# A minibinder against an anti-anti-sigma factor

The binder covered a largely hydrophobic surface on an anti-anti-sigma factor from Streptosporangiales, formed by a short helical stretch, the loops on either side and the edge of another helix. All structures and changes in binding described here came from computation, with nothing measured at the bench.

Target sequence: MTLLSIAIHPFHGFCLVRLAGDLAGDTREPWARTVDGDLLGSGRSRIVVDAARLGFCDLSGLRALMASQRRAEGMGGALRLIGVQGALARLIVVAQVVDQFPPYSGLAHASSWPRPP

Starting binder sequence: GVTREEVMEVVREEYSGSERAKEELAEAVVERYRAVERALRDPNFALRARLGFGGLGPEEFKRELLRDLTHYLAAL

Co-folded model of the target and the binder:
Amino acid sequence: MTLLSIAIHPFHGFCLVRLAGDLAGDTREPWARTVDGDLLGSGRSRIVVDAARLGFCDLSGLRALMASQRRAEGMGGALRLIGVQGALARLIVVAQVVDQFPPYSGLAHASSWPRPP
Amino acid sequence: GVTREEVMEVVREEYSGSERAKEELAEAVVERYRAVERALRDPNFALRARLGFGGLGPEEFKRELLRDLTHYLAAL
């Protein structure tokens, strides 16, 4: 049985989403409910996903990330990834989507959207 | 680089379809492996590869990349 833990941390100007566990077919719906429903549905389109504790991700998980990213971009925001390693990093390579998910060195880098000081 | 036979060896280990389906998948894996080799010239792509495949020697990297490509392309 796979589990996905999603923790939401709202900040000024963006929302941090921390993942732990597996992002895959049977955990795609909790992802969609939280990110697509709660965050995007409430107008929060600047999202940083911390994947450092994500143990597994498959194509279904990648598709979920890409769909949420497209929607965030359509709302004028973005979905950026930090802490990418292991299975998700491999999947980004084999799917050749590095341009869509460029590496960010950490939260400060990924949350550096233009905003007033 | 890769040969078709190297790829077929991995496909046979990882995929249980018909022989024709294995051959078609292997062709796709060869094409995508070569695309990854070209993309590794991009520093961001290379960084992703290091974070996903780091600590592997060249032959281990090739084998793991071929496995991952096989699984990815078979799932499309």

The target's R90, V93 and V94 lay in the middle of this surface, with V84, V98 and P103 in the adjoining loops and L59 and R63 on the other helix. The binder met them with its helices 2, 3 and 4. Each variant was made from, and compared with, the best design so far, called the reference.

## Around the target's R90 and V94

The first variant combined two edits in binder helix 4, D to S at position 68 and L to I at position 69. D68 had formed a salt bridge with the target's R90, and L69 had rested on its V94. Taken together, the edits appeared to favor predicted binding, and this variant became the reference. I69 still rested on V94, while S68 only grazed R90 and V94. The salt bridge was evidently dispensable, although neither edit could be credited alone.

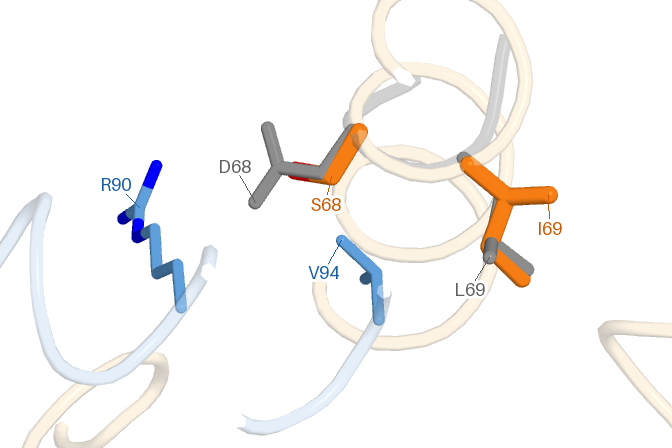
D to S at position 68 and L to I at position 69 beside the target's R90 and V94, with old side chains gray, new ones orange and target residues blue. The close-ups each come from a single predicted structure, whose polar contacts are dashed; the text counts only contacts that most of the models share.

Next came G to A at position 52 in helix 3, where the glycine backbone had hydrogen-bonded to the target's R90. Once this edit was made, the predicted interaction was about the same, and the reference stayed. A52 kept the bond and touched A89 and R90, but the binder's L51 lost its backbone bond to the target's G86. Gain and loss may have cancelled.

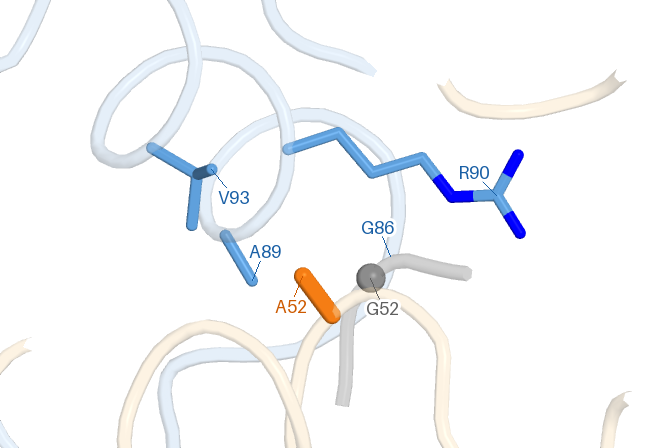
G to A at position 52, with the target's G86, A89, R90 and V93.

In helix 2, V to Q at position 36 replaced a valine that had only brushed the target's V93 and Q96. Here the edit lowered predicted binding sharply. Q36 hydrogen-bonded to the backbone of V93 and V94 and lay against V93 and Q96, but the binder's A35 lost its bond to Q96, and its E64 lost a salt bridge to R90. Fitting in a longer side chain probably disturbed its surroundings.

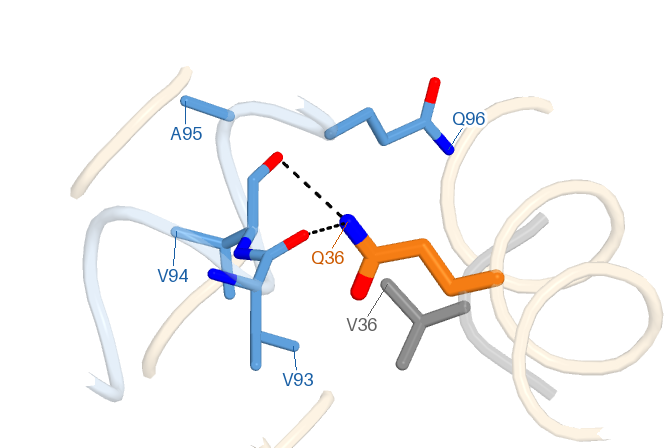
V to Q at position 36, with the target's V93, V94, A95 and Q96.

S to W at position 68 put a large ring where serine had scarcely reached the target's R90 and V94. The outcome for predicted engagement was a large loss. W68 pressed on A87, R90 and L91, and the binder shifted, giving up contacts at Q96 and P103 while making others at V84 and V93. The ring was probably too bulky for the original arrangement.

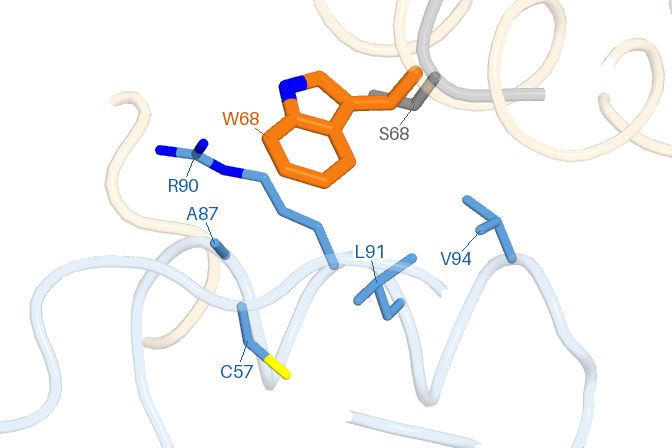
S to W at position 68, with the target's C57, A87, R90, L91 and V94.

## Helix 3 and its neighbors

R to P at position 48 removed an arginine that had lain against the target's V84, I92, V98 and P103 and hydrogen-bonded to the backbone of F101 and P102. Taken on its own, the edit appeared neutral for predicted binding and was not kept. P48 touched only V98, and the binder's N44 left P103. This was surprising, since proline also tends to disrupt helices. Perhaps the cost of burying arginine's charge had offset its contacts.

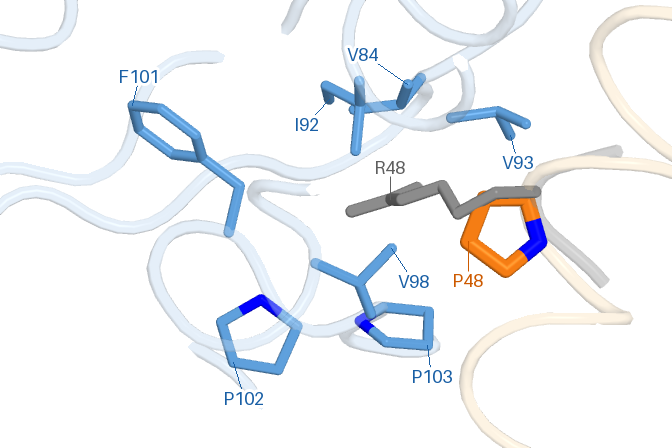
R to P at position 48, with the target's V84, I92, V93, V98, F101, P102 and P103.

F to H at position 53 altered a ring that had leaned on the target's R90. Once the edit was made, the modelled interaction was severely undermined. H53 still leaned on R90, while the salt bridge from the binder's E64 disappeared. The contacts explained little of so large a drop, though a more polar ring may have suited this hydrophobic neighborhood poorly.

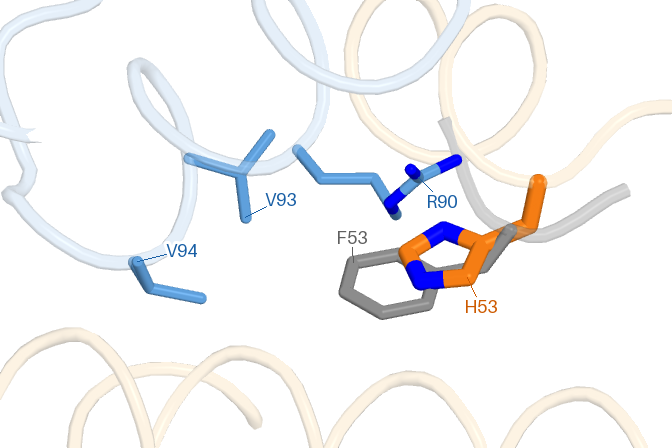
F to H at position 53, with the target's R90, V93 and V94.

Another variant paired V to L at position 36 with A to G at position 75, in helix 4. V36 had been in slight contact with the target's V93 and Q96, and A75 with its L59 and R63. Here the edits lowered predicted binding. L36 settled against V94 and Q96, G75 had no lasting contact, and the binder's A35 and E64 lost their bonds to the target, as they had with Q36. Crowding at 36 or a helix loosened by glycine could have been responsible.

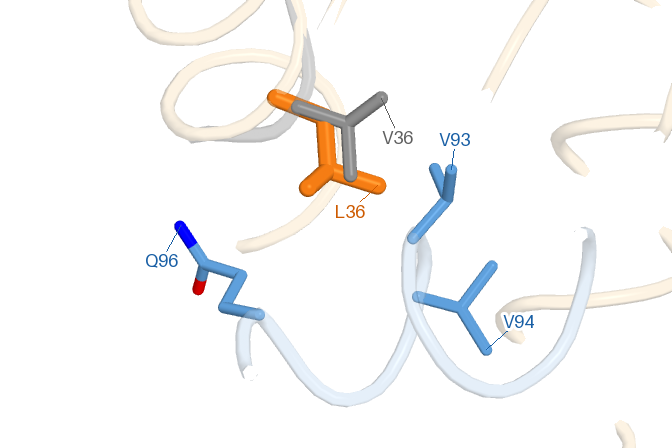
V to L at position 36, with the target's V93, V94 and Q96.

F to Y at position 53 added a hydroxyl to the ring beside the target's R90. The outcome for computed engagement was a loss. Y53 still met R90, but the binder moved, bringing its V36, L40 and L47 onto V93 and losing contacts at Q96 and P103. Together with the histidine result, this suggested a site that preferred a wholly nonpolar ring.

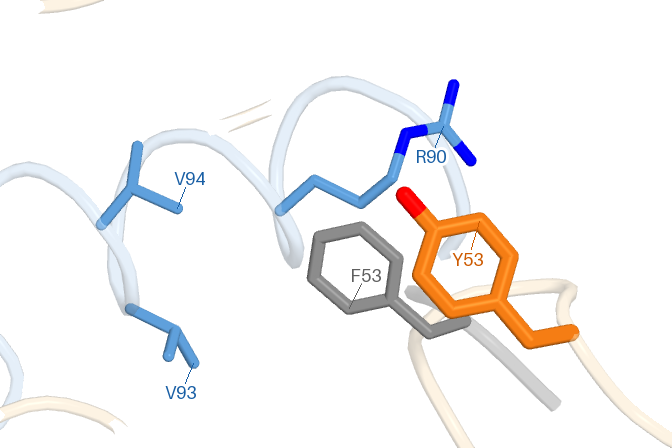
F to Y at position 53, with the target's R90, V93 and V94.

## The rim of the interface

A to L at position 35, in helix 2, came with N to G at position 44, in helix 3. The A35 backbone had hydrogen-bonded to the target's Q96, and N44 had rested on its P103. Taken together, the edits appeared neutral for predicted binding, so the reference stood. L35 lay against Q96, G44 only skimmed V98 and P103, and the binder's E64 lost its salt bridge. Either both positions were tolerant or their effects cancelled.

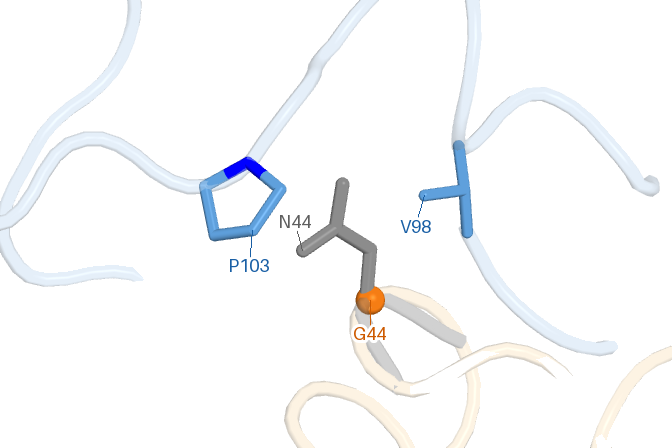
N to G at position 44, with the target's V98 and P103.

At the binder's C-terminus, L to D at position 76 replaced a leucine that had lightly touched the target's L59 and R63. Once the edit was made, the predicted interaction was weakened. D76 formed a salt bridge with R63, while the one between the binder's E64 and R90 was lost. An exposed ion pair competes with water and may have been worth less than leucine's nonpolar surface.

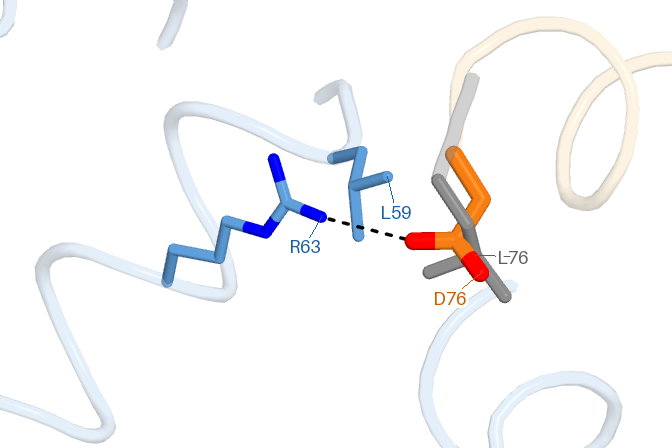
L to D at position 76, with the target's L59 and R63.

## Helix 3 against the target's loops

L to F at position 51 changed a residue that had been held to the target's G86 by a hydrogen bond between backbones. Here the edit raised predicted binding, and the variant became the reference. F51 kept that bond and lay against Q85, so the broader ring may have covered the loop better. The binder's E64 salt bridge was lost again, which argued against blaming it alone for earlier drops.

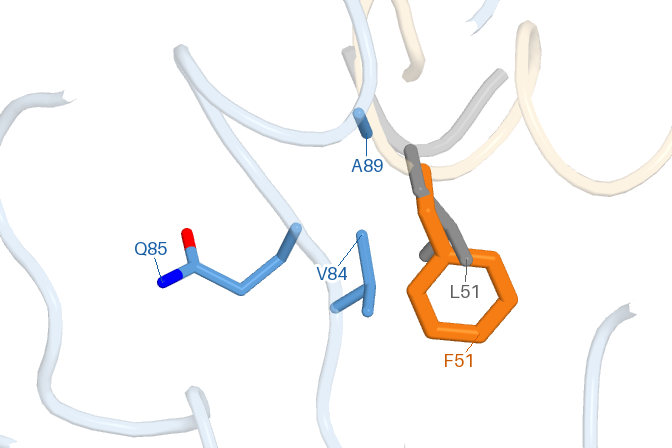
L to F at position 51, with the target's V84, Q85 and A89.

R to M at position 48 again replaced the arginine that had touched the target's V84, I92, V98 and P103 and bonded to the backbone of F101 and P102. The outcome for predicted engagement was an improvement, and this variant became the reference. M48 gave up the hydrogen bonds, kept the nonpolar contacts and added A89 and V93, although the binder's F51 left Q85. Methionine probably filled this hydrophobic hollow without burying a charge, whereas proline had removed the charge without filling the space.

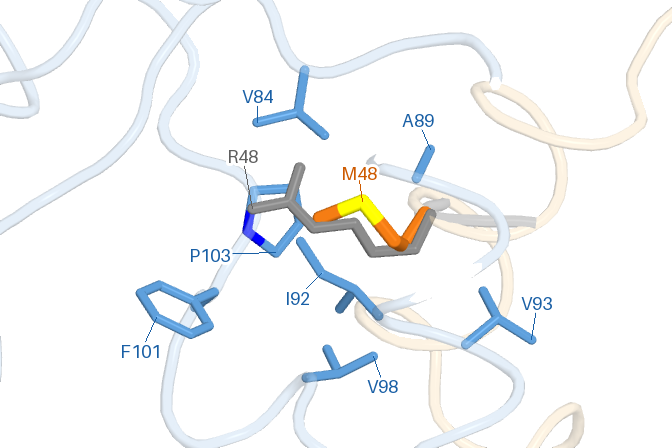
R to M at position 48, with the target's V84, A89, I92, V93, V98, F101 and P103.

## From the rim to the central helix

N to M at position 44 was combined with A to I at position 75. N44 had rested on the target's P103, and A75 by now sat against its L59. Taken together, the edits appeared to disfavor predicted binding strongly. M44 reached both P102 and P103, and the binder's V36 met Q96, but I75 had no stable contact. A branched side chain may have fitted badly at 75, though neither edit was tested alone.

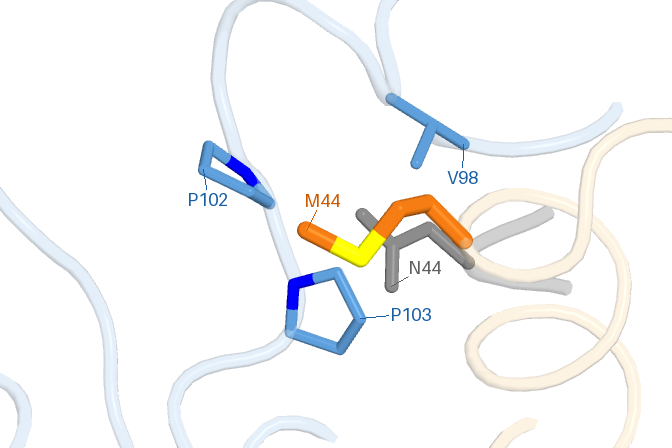
N to M at position 44, with the target's V98, P102 and P103.

S to T at position 68 added a methyl group to the serine that had grazed the target's R90 and V94. Once the edit was made, the modelled interaction was essentially preserved, and serine stayed. T68 sat more closely against both residues. The site seemed to have room for a methyl group but not for tryptophan's ring.

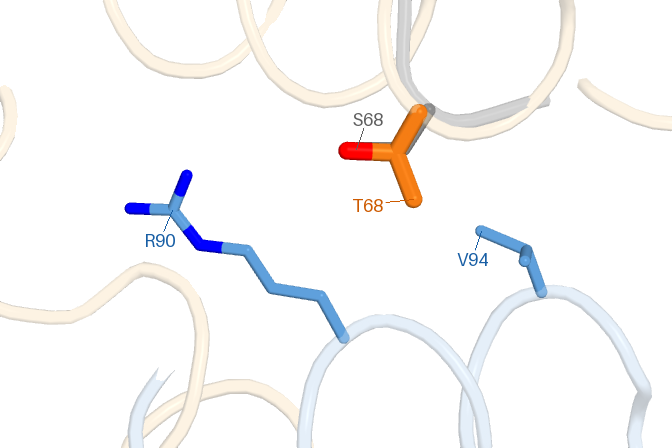
S to T at position 68, with the target's R90 and V94.

A to G at position 35 trimmed an alanine that by now only just reached the target's Q96. Here the edit kept predicted binding steady and was not carried forward. The G35 backbone hydrogen-bonded to Q96, the binder's F51 met P103, and its E64 regained the salt bridge with R90. These contacts apparently added little overall.

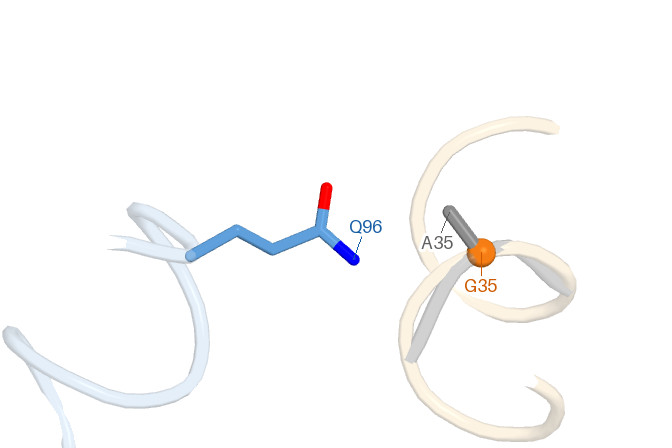
A to G at position 35, with the target's Q96.

G to R at position 52 placed a long, charged side chain on the backbone that had bonded to the target's R90. The outcome for predicted engagement was a large loss. R52 lay against G86, A89 and R90, its positive charge close to that of R90. The backbone bond vanished, and R90 lost contact with the binder's F53 while meeting its S68. Repulsion and bulk were the likely causes, since alanine had been tolerated.

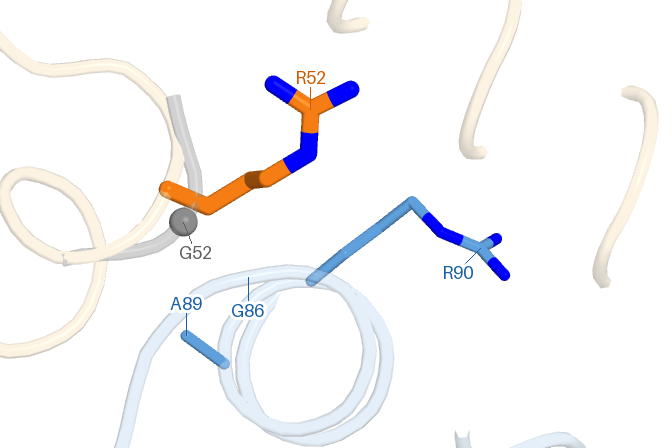
G to R at position 52, with the target's G86, A89 and R90.

A to E at position 35 introduced a negative charge where alanine had been in faint contact with the target's Q96. Taken on its own, the edit appeared neutral for predicted binding, leaving the reference unchanged. E35 hardly reached Q96 either, and the binder's F45 lost contact with V93. As with leucine and glycine, the side chain here seemed to matter little.

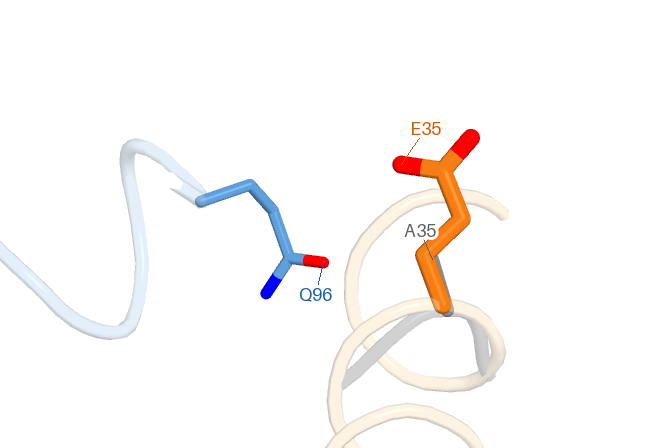
A to E at position 35, with the target's Q96.

## What the target wants from a binder

The best design carried D to S at position 68, L to I at position 69, L to F at position 51 and R to M at position 48. Its predicted binding was far better than that of the starting design, and its interface was modelled with confidence.

Final binder sequence: GVTREEVMEVVREEYSGSERAKEELAEAVVERYRAVERALRDPNFALMARFGFGGLGPEEFKRELLRSITHYLAAL

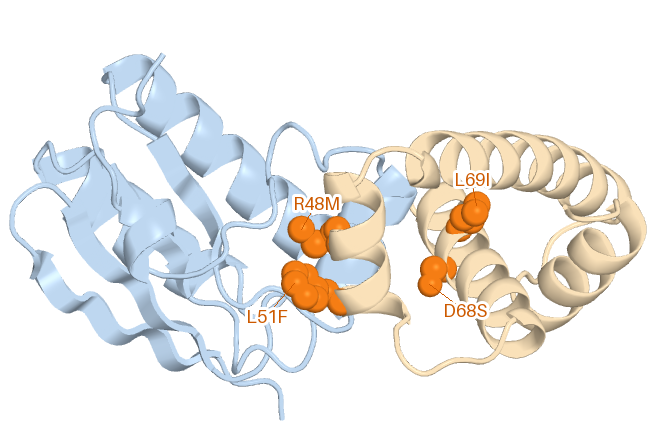
The final complex, with the target pale blue, the binder pale orange and the side chains that differ from the start shown as orange spheres.

The predictions favored nonpolar side chains fitted to the target's hydrophobic surface. On the binder, that meant methionine at 48 in the hollow lined by V84, A89, I92, V93, V98 and P103, phenylalanine at 53 against R90 and V93, and phenylalanine at 51 by the G86 loop. I69 covered V94, supported by F45 on V93, Q96 and V98 and by Y72 on L59, V94 and A95, although those last two binder positions were never varied. Hydrogen bonds ran from the binder's backbone at 51 and 52 to G86 and R90, and from its R32 to the backbone of V94.

The predictions also favored small residues near the target's R90, with glycine or alanine at binder position 52 and serine or threonine at 68. They supported keeping V36 and, less certainly, A75, while position 35 was permissive. They disfavored bulk or positive charge beside R90, a polar ring at 53, glutamine at 36 and aspartate at 76. An added hydrogen bond or salt bridge was no guarantee of better predicted binding.